A glutamate on the exposed face of an acidic helix sat at the centre of this site, with more glutamates around it and an isoleucine and a serine near the helix's end. The target was an HU family DNA-binding protein from Bacteroidaceae, possibly a single domain of it, and the binder was a nanobody. Nothing here was measured, and every structure and outcome is a computed prediction.

Target sequence: MRKKELLTRIAHKTGKKRDDVRIIVEELIAEMKETMISGENIYIRGFGSFVTKKRASKIARNIKANCGFVVPSHNVAVFKPCKEFAGKVRGTI

Starting nanobody: QVQLVESGGGVVQPGRSLRLSCAASGSDSGLRLMGWYRQAPGKQRELVASIRRYDGYTNYADSVKGRFTISRDNSKNTMYLQMNSLKPEDTAVYYCYAFFLYYTSDGSYEDAHYWGQGTQVTVSS

The predicted pose of the binder on its target:
């Protein structure tokens, strides 16, 4: 399901103008991006969290040269569903 | 079309200060966020500090909290990074960054990301 289909369904369910729904949803997505790029996490009760995780530095071996080198740490953006939501998606609760 | 130009880098002794500047050219329409990133040799680029356009809210990497201060002068379209109590670990290329959102004719936001060319900061005794 694509964003445009979601907007249509939301407008229908709420009785709001599709243009007003689109503006609000676009701004929500924008605010979430801006927040995470700024270095902050997002926590939405009953849904989950949007966090950055650091990948740890590690030493890797160059098999041909038989030597080690450092793989640098980096940040990744991840969504962590809350327990209840994740359980329902898996079908375990 | 936005261009970012950094200045103020250099070589300094530990415990000294530097002030980086980032001059932005072009319209600031759609600007959401500016920030400073740095990249040390063999490391990935990391966020150092950010400042939000809407309310001026700032965020800092833990390694620079209390030592670095980000600010923005809206009248000059210029962002600054005041770097105090510099350590050898602060040695890196520092990049100015700007995050823009543009409203398109189809009613969506499109992301735009602008980077400066970088300015070298070297802290050595």

Residues are numbered sequentially along each chain, with no antibody scheme. The central glutamate was the target's Glu34, on a helix that also carried Glu26, Glu27, Ala30, Glu31, Lys33, Thr35, Ile37 and Ser38 and led into a loop at Gly39 and Glu40. All mutations were in the binder, and each design was made from and compared with the best one so far, called the working design.

The first design changed Tyr97 to Phe at the base of CDR3, where the ring lay against the target's Ile37. No real change in binding was expected, and the starting nanobody remained the working design. Phe kept the Ile37 contact, which suggests that the hydroxyl added little. New hydrogen bonds elsewhere, from the binder's Gln44 to the target's His74 and Asn75 and from its Asp106 to Arg22, brought no net gain.

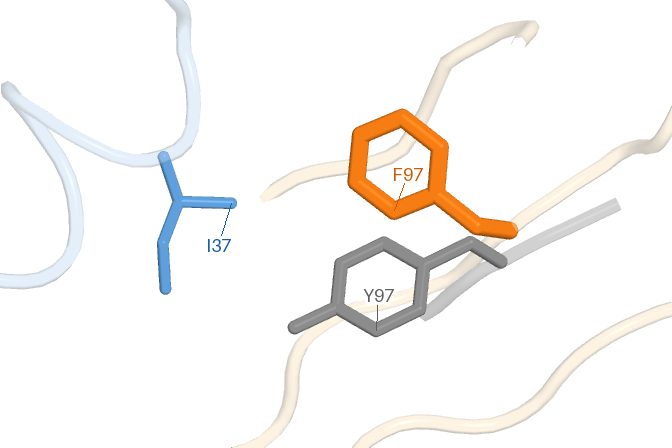
Tyr97 to Phe beside the target's Ile37, with the old side chain in gray, the new one in orange and target residues in blue. Here and below, any dashes link polar atoms that lie close in one sampled model; some don't hold up in repeat predictions, and the text doesn't count them.

Gly107 to Thr altered a CDR3 residue whose backbone hydrogen-bonded to the target's Arg22. This was expected to hurt badly, and the nanobody could no longer be placed reliably on the target. Glycine allows backbone angles that a branched residue resists, so the loop may have needed that freedom.

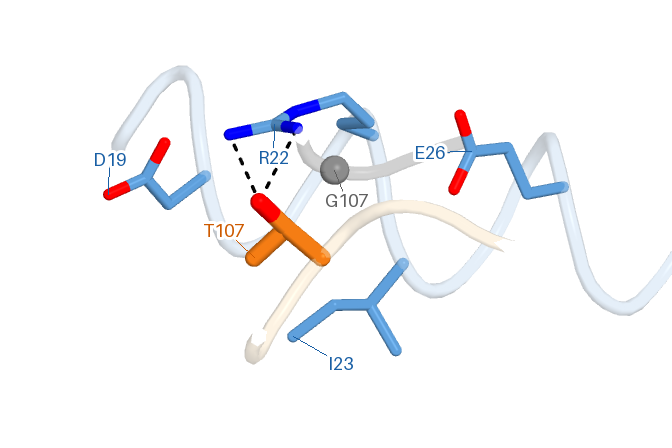
Gly107 to Thr near the target's Asp19, Arg22, Ile23 and Glu26.

In CDR2, Ser50 rested against the target's Ser38 and hydrogen-bonded to its backbone. Changing Ser50 to Pro was expected to hurt greatly, leaving no dependable model of the complex. Proline has no hydroxyl to make that bond and probably also distorted the strand leading into the loop.

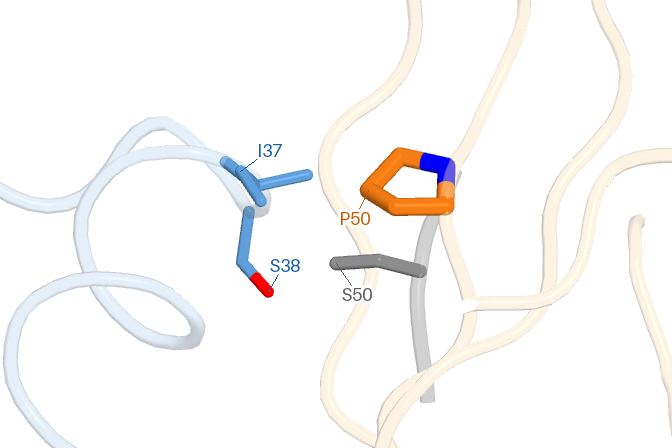
Ser50 to Pro next to the target's Ile37 and Ser38.

Arg32 to Ser, Tyr103 to Phe and Ser108 to Ile came together. Arg32, in CDR1, formed salt bridges with the target's Glu27 and Glu34, while in CDR3 Tyr103 only grazed Ile23 and Ser108 only brushed Lys3 and Glu26. The set was expected to hurt severely, and the binding mode became uncertain. Losing a positive charge opposite the acidic helix was the likeliest cause, though the three mutations could not be separated.

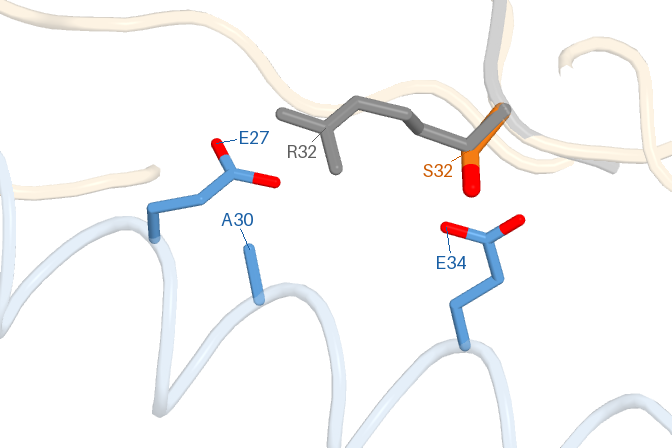
Arg32 to Ser, overlaid on the earlier pose, with the target's Glu27, Ala30 and Glu34.

The next design paired Arg32 to Gly with Tyr109 to Leu. Arg32 reached the target's Glu27 and Glu34, and Tyr109 of CDR3 lay across Glu26 and Ala30 while hydrogen-bonding to Glu27. Together they were expected to hurt a great deal, and no convincing complex emerged. Neither replacement had a side chain able to bond with Glu27, so either could have contributed.

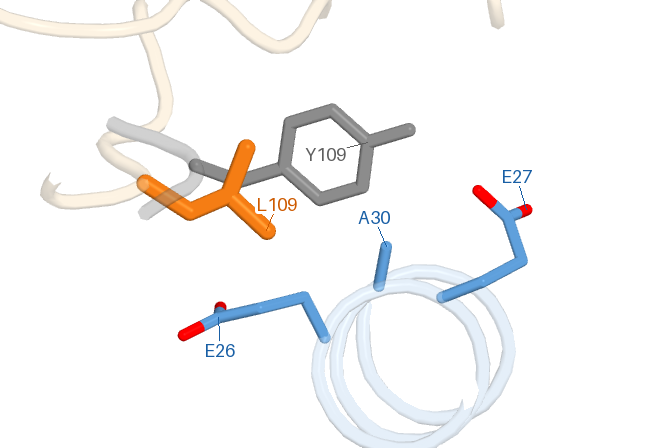
Tyr109 to Leu, overlaid on the earlier pose, with the target's Glu26, Glu27 and Ala30.

Asn59 to Asp changed a CDR2 residue that hydrogen-bonded to the backbone of the target's Ser38 and Gly39. Despite the similar shape, it was expected to hurt badly, and no reliable pose was found. Aspartate cannot donate a hydrogen bond to a backbone carbonyl, and its charge was probably unwelcome near the target's Glu40.

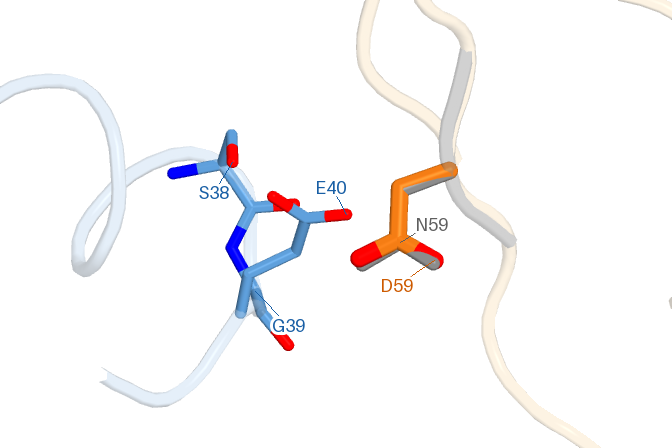
Asn59 to Asp, overlaid on the earlier pose, with the target's Ser38, Gly39 and Glu40.

Asn59 to Leu put a hydrocarbon at the same contact with the target's Ser38 and Gly39. It too was expected to hurt greatly, with the nanobody's position left in doubt. Leucine carries no charge, so the shared defect with aspartate seemed to be the missing hydrogen-bond donor.

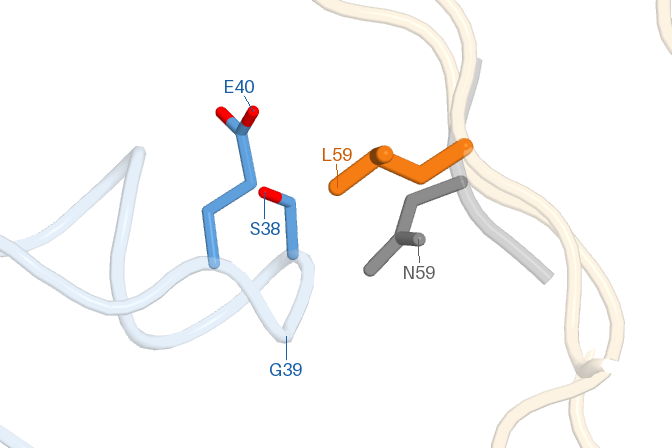
Asn59 to Leu beside the target's Ser38, Gly39 and Glu40.

Asn59 to Thr was combined with Tyr103 to Ala, replacing the amide at the target's Ser38 and Gly39 and the ring that skimmed Ile23. The pair was expected to help and became the working design. Thr59 kept the bond to the Ser38 backbone, lost the one to Gly39 and nestled against Ser38 and Glu40, while Ala103 made no lasting contact. The binder's Asp106 gained a salt bridge to Lys4, although its Leu33 left Ile37 and its Ser50 lost the bond to Ser38. Threonine's hydroxyl fitted the apparent need for a donor, but the gain could not be assigned to either mutation.

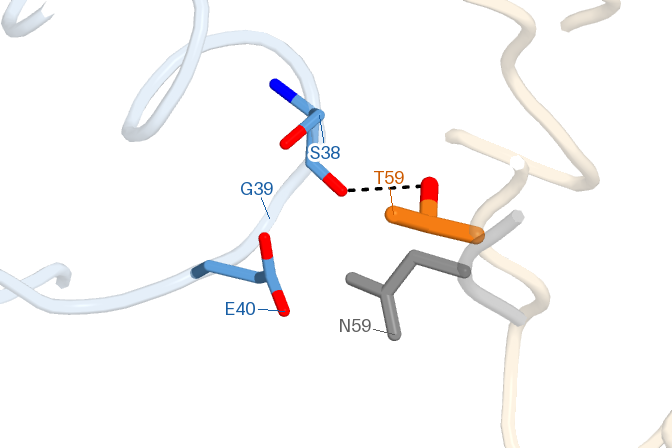
Asn59 to Thr with the target's Ser38, Gly39 and Glu40.

Gly107 to Asp and Tyr109 to Leu followed. The glycine's backbone bonded to the target's Arg22, and the tyrosine covered Glu26, Glu27 and Ala30, hydrogen-bonding to the glutamates. This design was expected to hurt and was set aside. Asp107 lay against Lys4 instead of Arg22, and Leu109 touched Glu26 and Ile29 without hydrogen bonds. The binder's Asp106 also lost its salt bridge to Lys4. CDR3 appeared to have shifted, giving up polar contacts that the new ones did not repay.

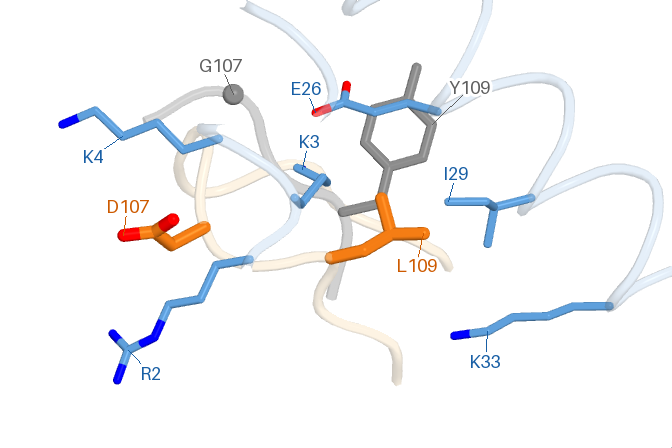
Tyr109 to Leu and Gly107 to Asp, with the old binder overlaid on the new pose, near the target's Lys3, Lys4, Glu26 and Ile29.

Another design made Tyr57 to Arg, Thr59 to Asn and His113 to Leu. Tyr57 of CDR2 hydrogen-bonded to the target's Glu40, Thr59 held the Ser38 backbone, and His113 of CDR3 only grazed Ile37. The combination was expected to help, and all three mutations were carried forward. Arg57 formed a salt bridge with Glu40, Asn59 kept the Ser38 bond, and Leu113 had no stable target contact. The binder's Leu33 and Ser50 regained their earlier contacts, while Asp106 let go of Lys4. Charge pairing at Glu40 was a plausible source of the gain, though it was not tested alone.

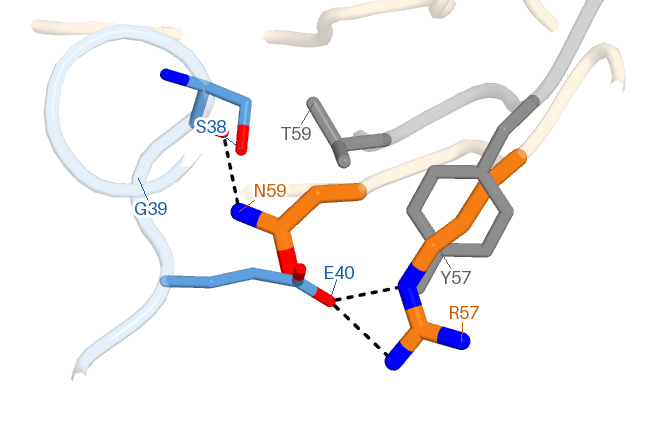
Thr59 to Asn and Tyr57 to Arg facing the target's Ser38, Gly39 and Glu40.

Arg32 to Leu was tried with Gly107 to Pro and Ser108 to Ala. Arg32 still bridged the target's Glu27 and Glu34, whereas Gly107 and Ser108 now made only glancing contact around Arg22 and Glu26. These mutations were expected to hurt severely, and they yielded no trustworthy complex. The lost charge, a stiffened CDR3 or both could have been responsible.

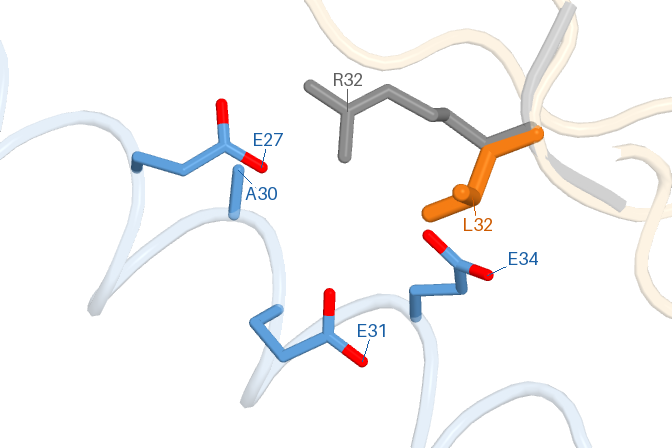
Arg32 to Leu, overlaid on the earlier pose, with the target's Glu27, Ala30, Glu31 and Glu34.

Leu101 to Val shortened a CDR3 side chain that sat on the target's Ala30. On its own, this mutation was expected to help, and it joined the working design. Valine touched the same alanine and no other contact changed, so the contacts did not explain the gain. The smaller side chain may simply have fitted more comfortably against the helix.

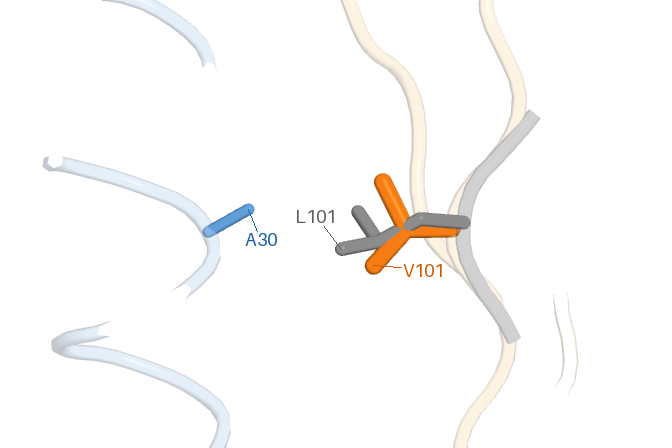
Leu101 to Val against the target's Ala30.

Asp28 to Ile, Arg57 to Tyr and Ala103 to Tyr were made at once. Of the old residues, only Arg57 had a steady partner, the target's Glu40. The design was expected to hurt badly and had no well-defined binding mode. It gave up that salt bridge, but both tyrosines had been tolerated in the starting nanobody, so the CDR1 mutation at Asp28 may also have mattered.

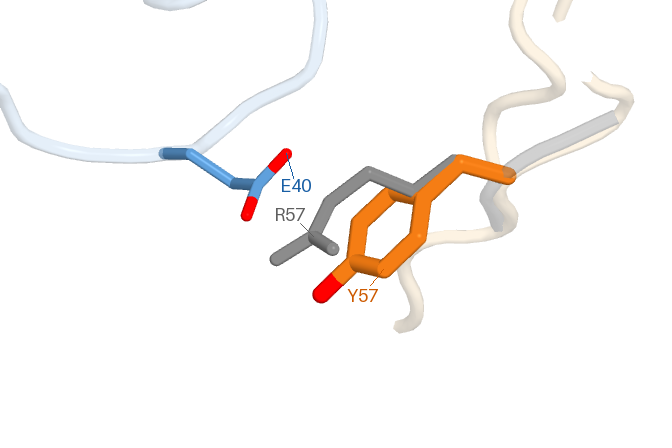
Arg57 to Tyr, overlaid on the earlier pose, with the target's Glu40.

Leu33 to Phe accompanied Ser108 to Asp and Tyr109 to Leu. Leu33 of CDR1 leaned on the target's Ile37 and Ser38, Ser108 brushed Lys3 and Glu26, and Tyr109 spanned Glu26, Glu27 and Ala30. The three were expected to hurt greatly, and the complex could not be modelled with confidence. Crowding at Ile37, a negative charge near Glu26 and loss of the tyrosine's hydrogen bond to Glu27 were all possible causes.

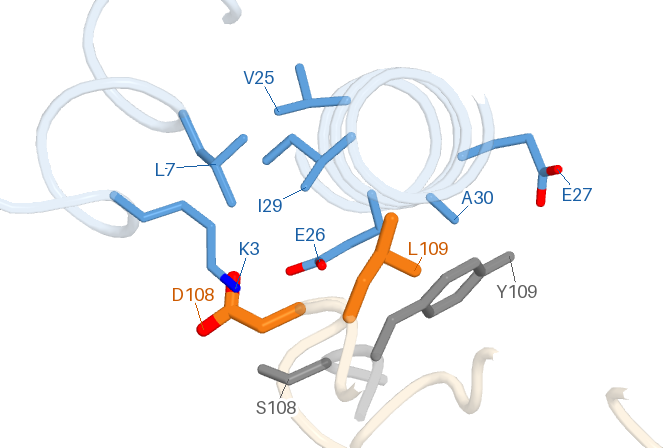
Tyr109 to Leu and Ser108 to Asp, overlaid on the earlier pose, near the target's Lys3, Glu26, Glu27 and Ala30.

Arg52 to Leu and Arg57 to Lys both fell in CDR2. Arg52 formed salt bridges with the target's Glu31, Glu34 and Glu40 and hydrogen bonds with Thr35 and Ser38, and Arg57 paired with Glu40. This pair was expected to hurt severely, leaving no credible pose. Lysine retained a positive charge while leucine could replace none of Arg52's polar contacts, which made position 52 the stronger suspect.

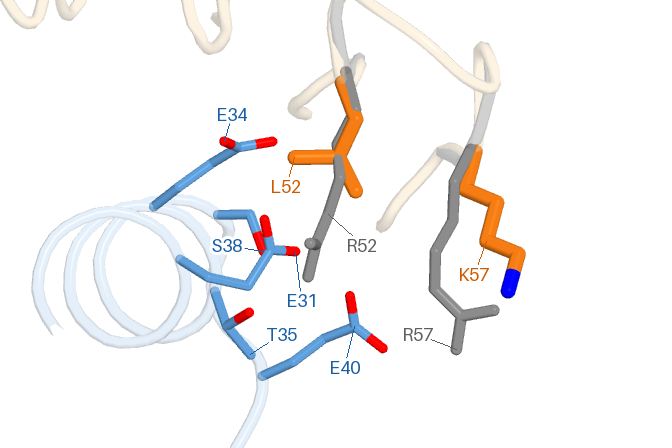
Arg52 to Leu and Arg57 to Lys, overlaid on the earlier pose, with the target's Glu31, Glu34, Thr35, Ser38 and Glu40.

Arg32 to Pro changed only the residue bridging the target's Glu27 and Glu34. It was expected to hurt badly, and the nanobody's placement became unreliable. The lost salt bridges could account for this, although proline might also have bent CDR1.

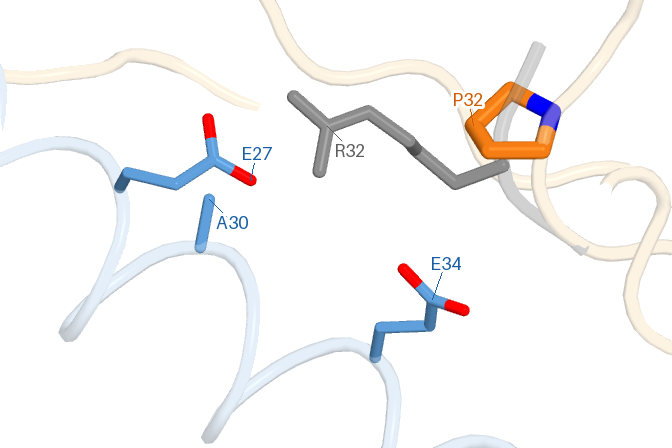
Arg32 to Pro, overlaid on the earlier pose, with the target's Glu27, Ala30 and Glu34.

Arg32 to Leu, this time alone, offered a nonpolar side chain to the same target residues, Glu27 and Glu34. Again the mutation was expected to hurt greatly, and no dependable complex formed in the model. Leucine imposes none of proline's backbone strain, so the missing charge best explained why Ser, Gly, Pro and Leu had all fared poorly here.

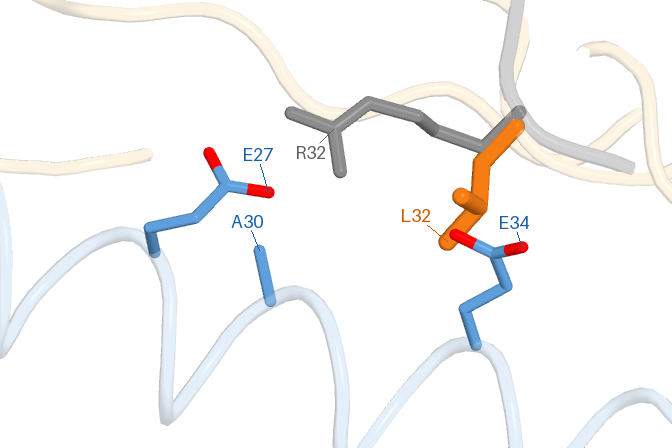
Arg32 to Leu, overlaid on the earlier pose, with the target's Glu27, Ala30 and Glu34.

Val101 to Leu was paired with Tyr109 to Phe. Val101 touched the target's Ala30, as did Tyr109, which also hydrogen-bonded to Glu26 and Glu27. The design was expected to hurt and was not kept. Leu101 still met Ala30, but Phe109 only lay against the glutamates, without hydrogen bonds or the Ala30 contact, and the binder's Phe99 slipped off Lys33. Reversing the earlier valine gain could itself explain the setback, so the hydroxyl's share was unclear.

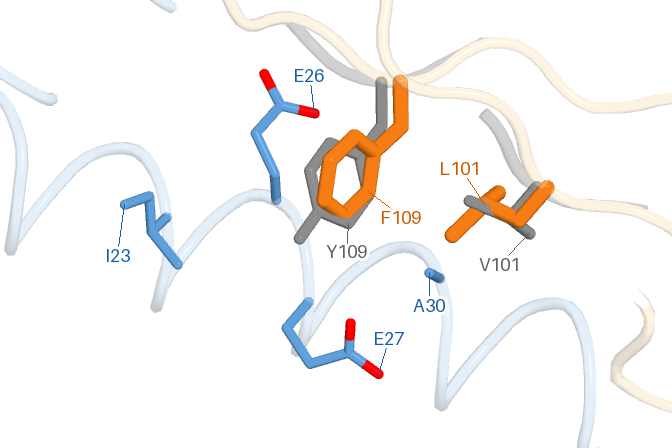
Tyr109 to Phe and Val101 to Leu near the target's Ile23, Glu26, Glu27 and Ala30.

Leu33 to Lys came with Gly107 to Asn. Leu33 rested on the target's Ile37 and Ser38, and Gly107 lightly touched Arg22 and Glu26. These were expected to hurt badly, with no reliable pose remaining. A charge pressed against Ile37 would be costly, and asparagine may have disturbed the CDR3 turn, but their effects were not separated.

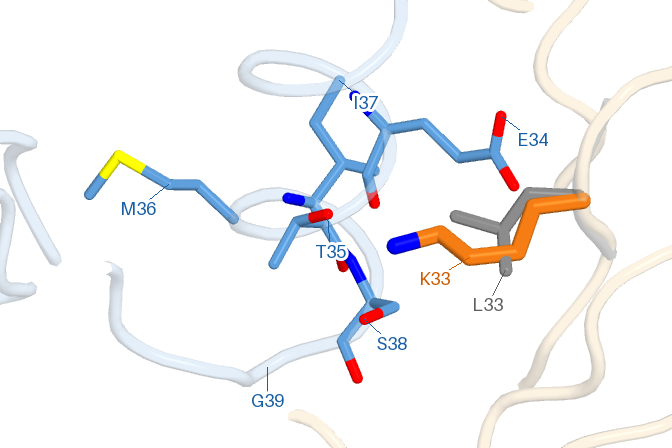
Leu33 to Lys, overlaid on the earlier pose, near the target's Glu34, Ile37 and Ser38.

The best design overall was the one completed by Leu101 to Val, which also differed from the start by Tyr57 to Arg, Tyr103 to Ala and His113 to Leu. Its complex was modelled with confidence, and together the mutations were expected to help binding greatly.

Final nanobody: QVQLVESGGGVVQPGRSLRLSCAASGSDSGLRLMGWYRQAPGKQRELVASIRRYDGRTNYADSVKGRFTISRDNSKNTMYLQMNSLKPEDTAVYYCYAFFVYATSDGSYEDALYWGQGTQVTVSS

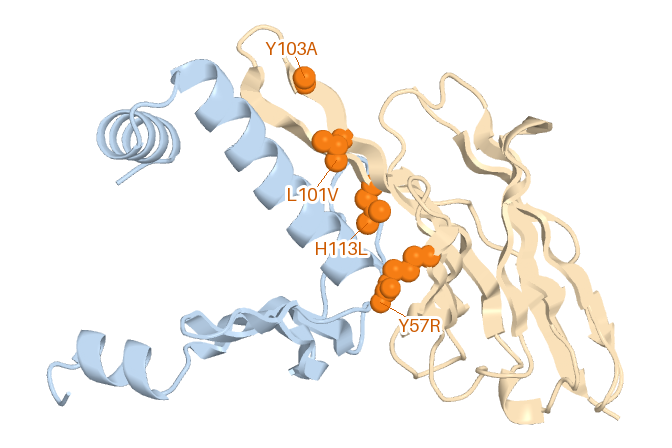
The whole final complex, with the target in pale blue, the binder in pale orange and the side chains that differ from the start as orange spheres.

Above all, the predictions favored positive charge facing the target's glutamates: binder Arg32 at Glu27 and Glu34, Arg52 among Glu31, Glu34 and Glu40, and Arg57 at Glu40. The evidence was firmest for Arg32, the only one of these mutated alone. At the helix end they favored small, neutral hydrogen-bond donors for the Ser38 backbone, namely Ser at binder position 50 and Asn or Thr at 59.

Nonpolar contact came from the binder's Leu33 and Phe99 around Ile37, where position 97 accepted Tyr or Phe, and from position 101 on Ala30, where Val was preferred to Leu. The binder's Tyr109 supplied both a ring and a hydroxyl to the acidic helix, its Asp111 paired with Lys33, and its framework Gln44 reached His74 and Asn75, though the last two binder residues were never varied.

The predictions argued against removing the arginines, placing Pro at 50, or putting an acidic or purely nonpolar residue at 59. Every design that replaced Gly107, Tyr109 or Leu33 was also expected to hurt, although among those three only Gly107 was changed on its own.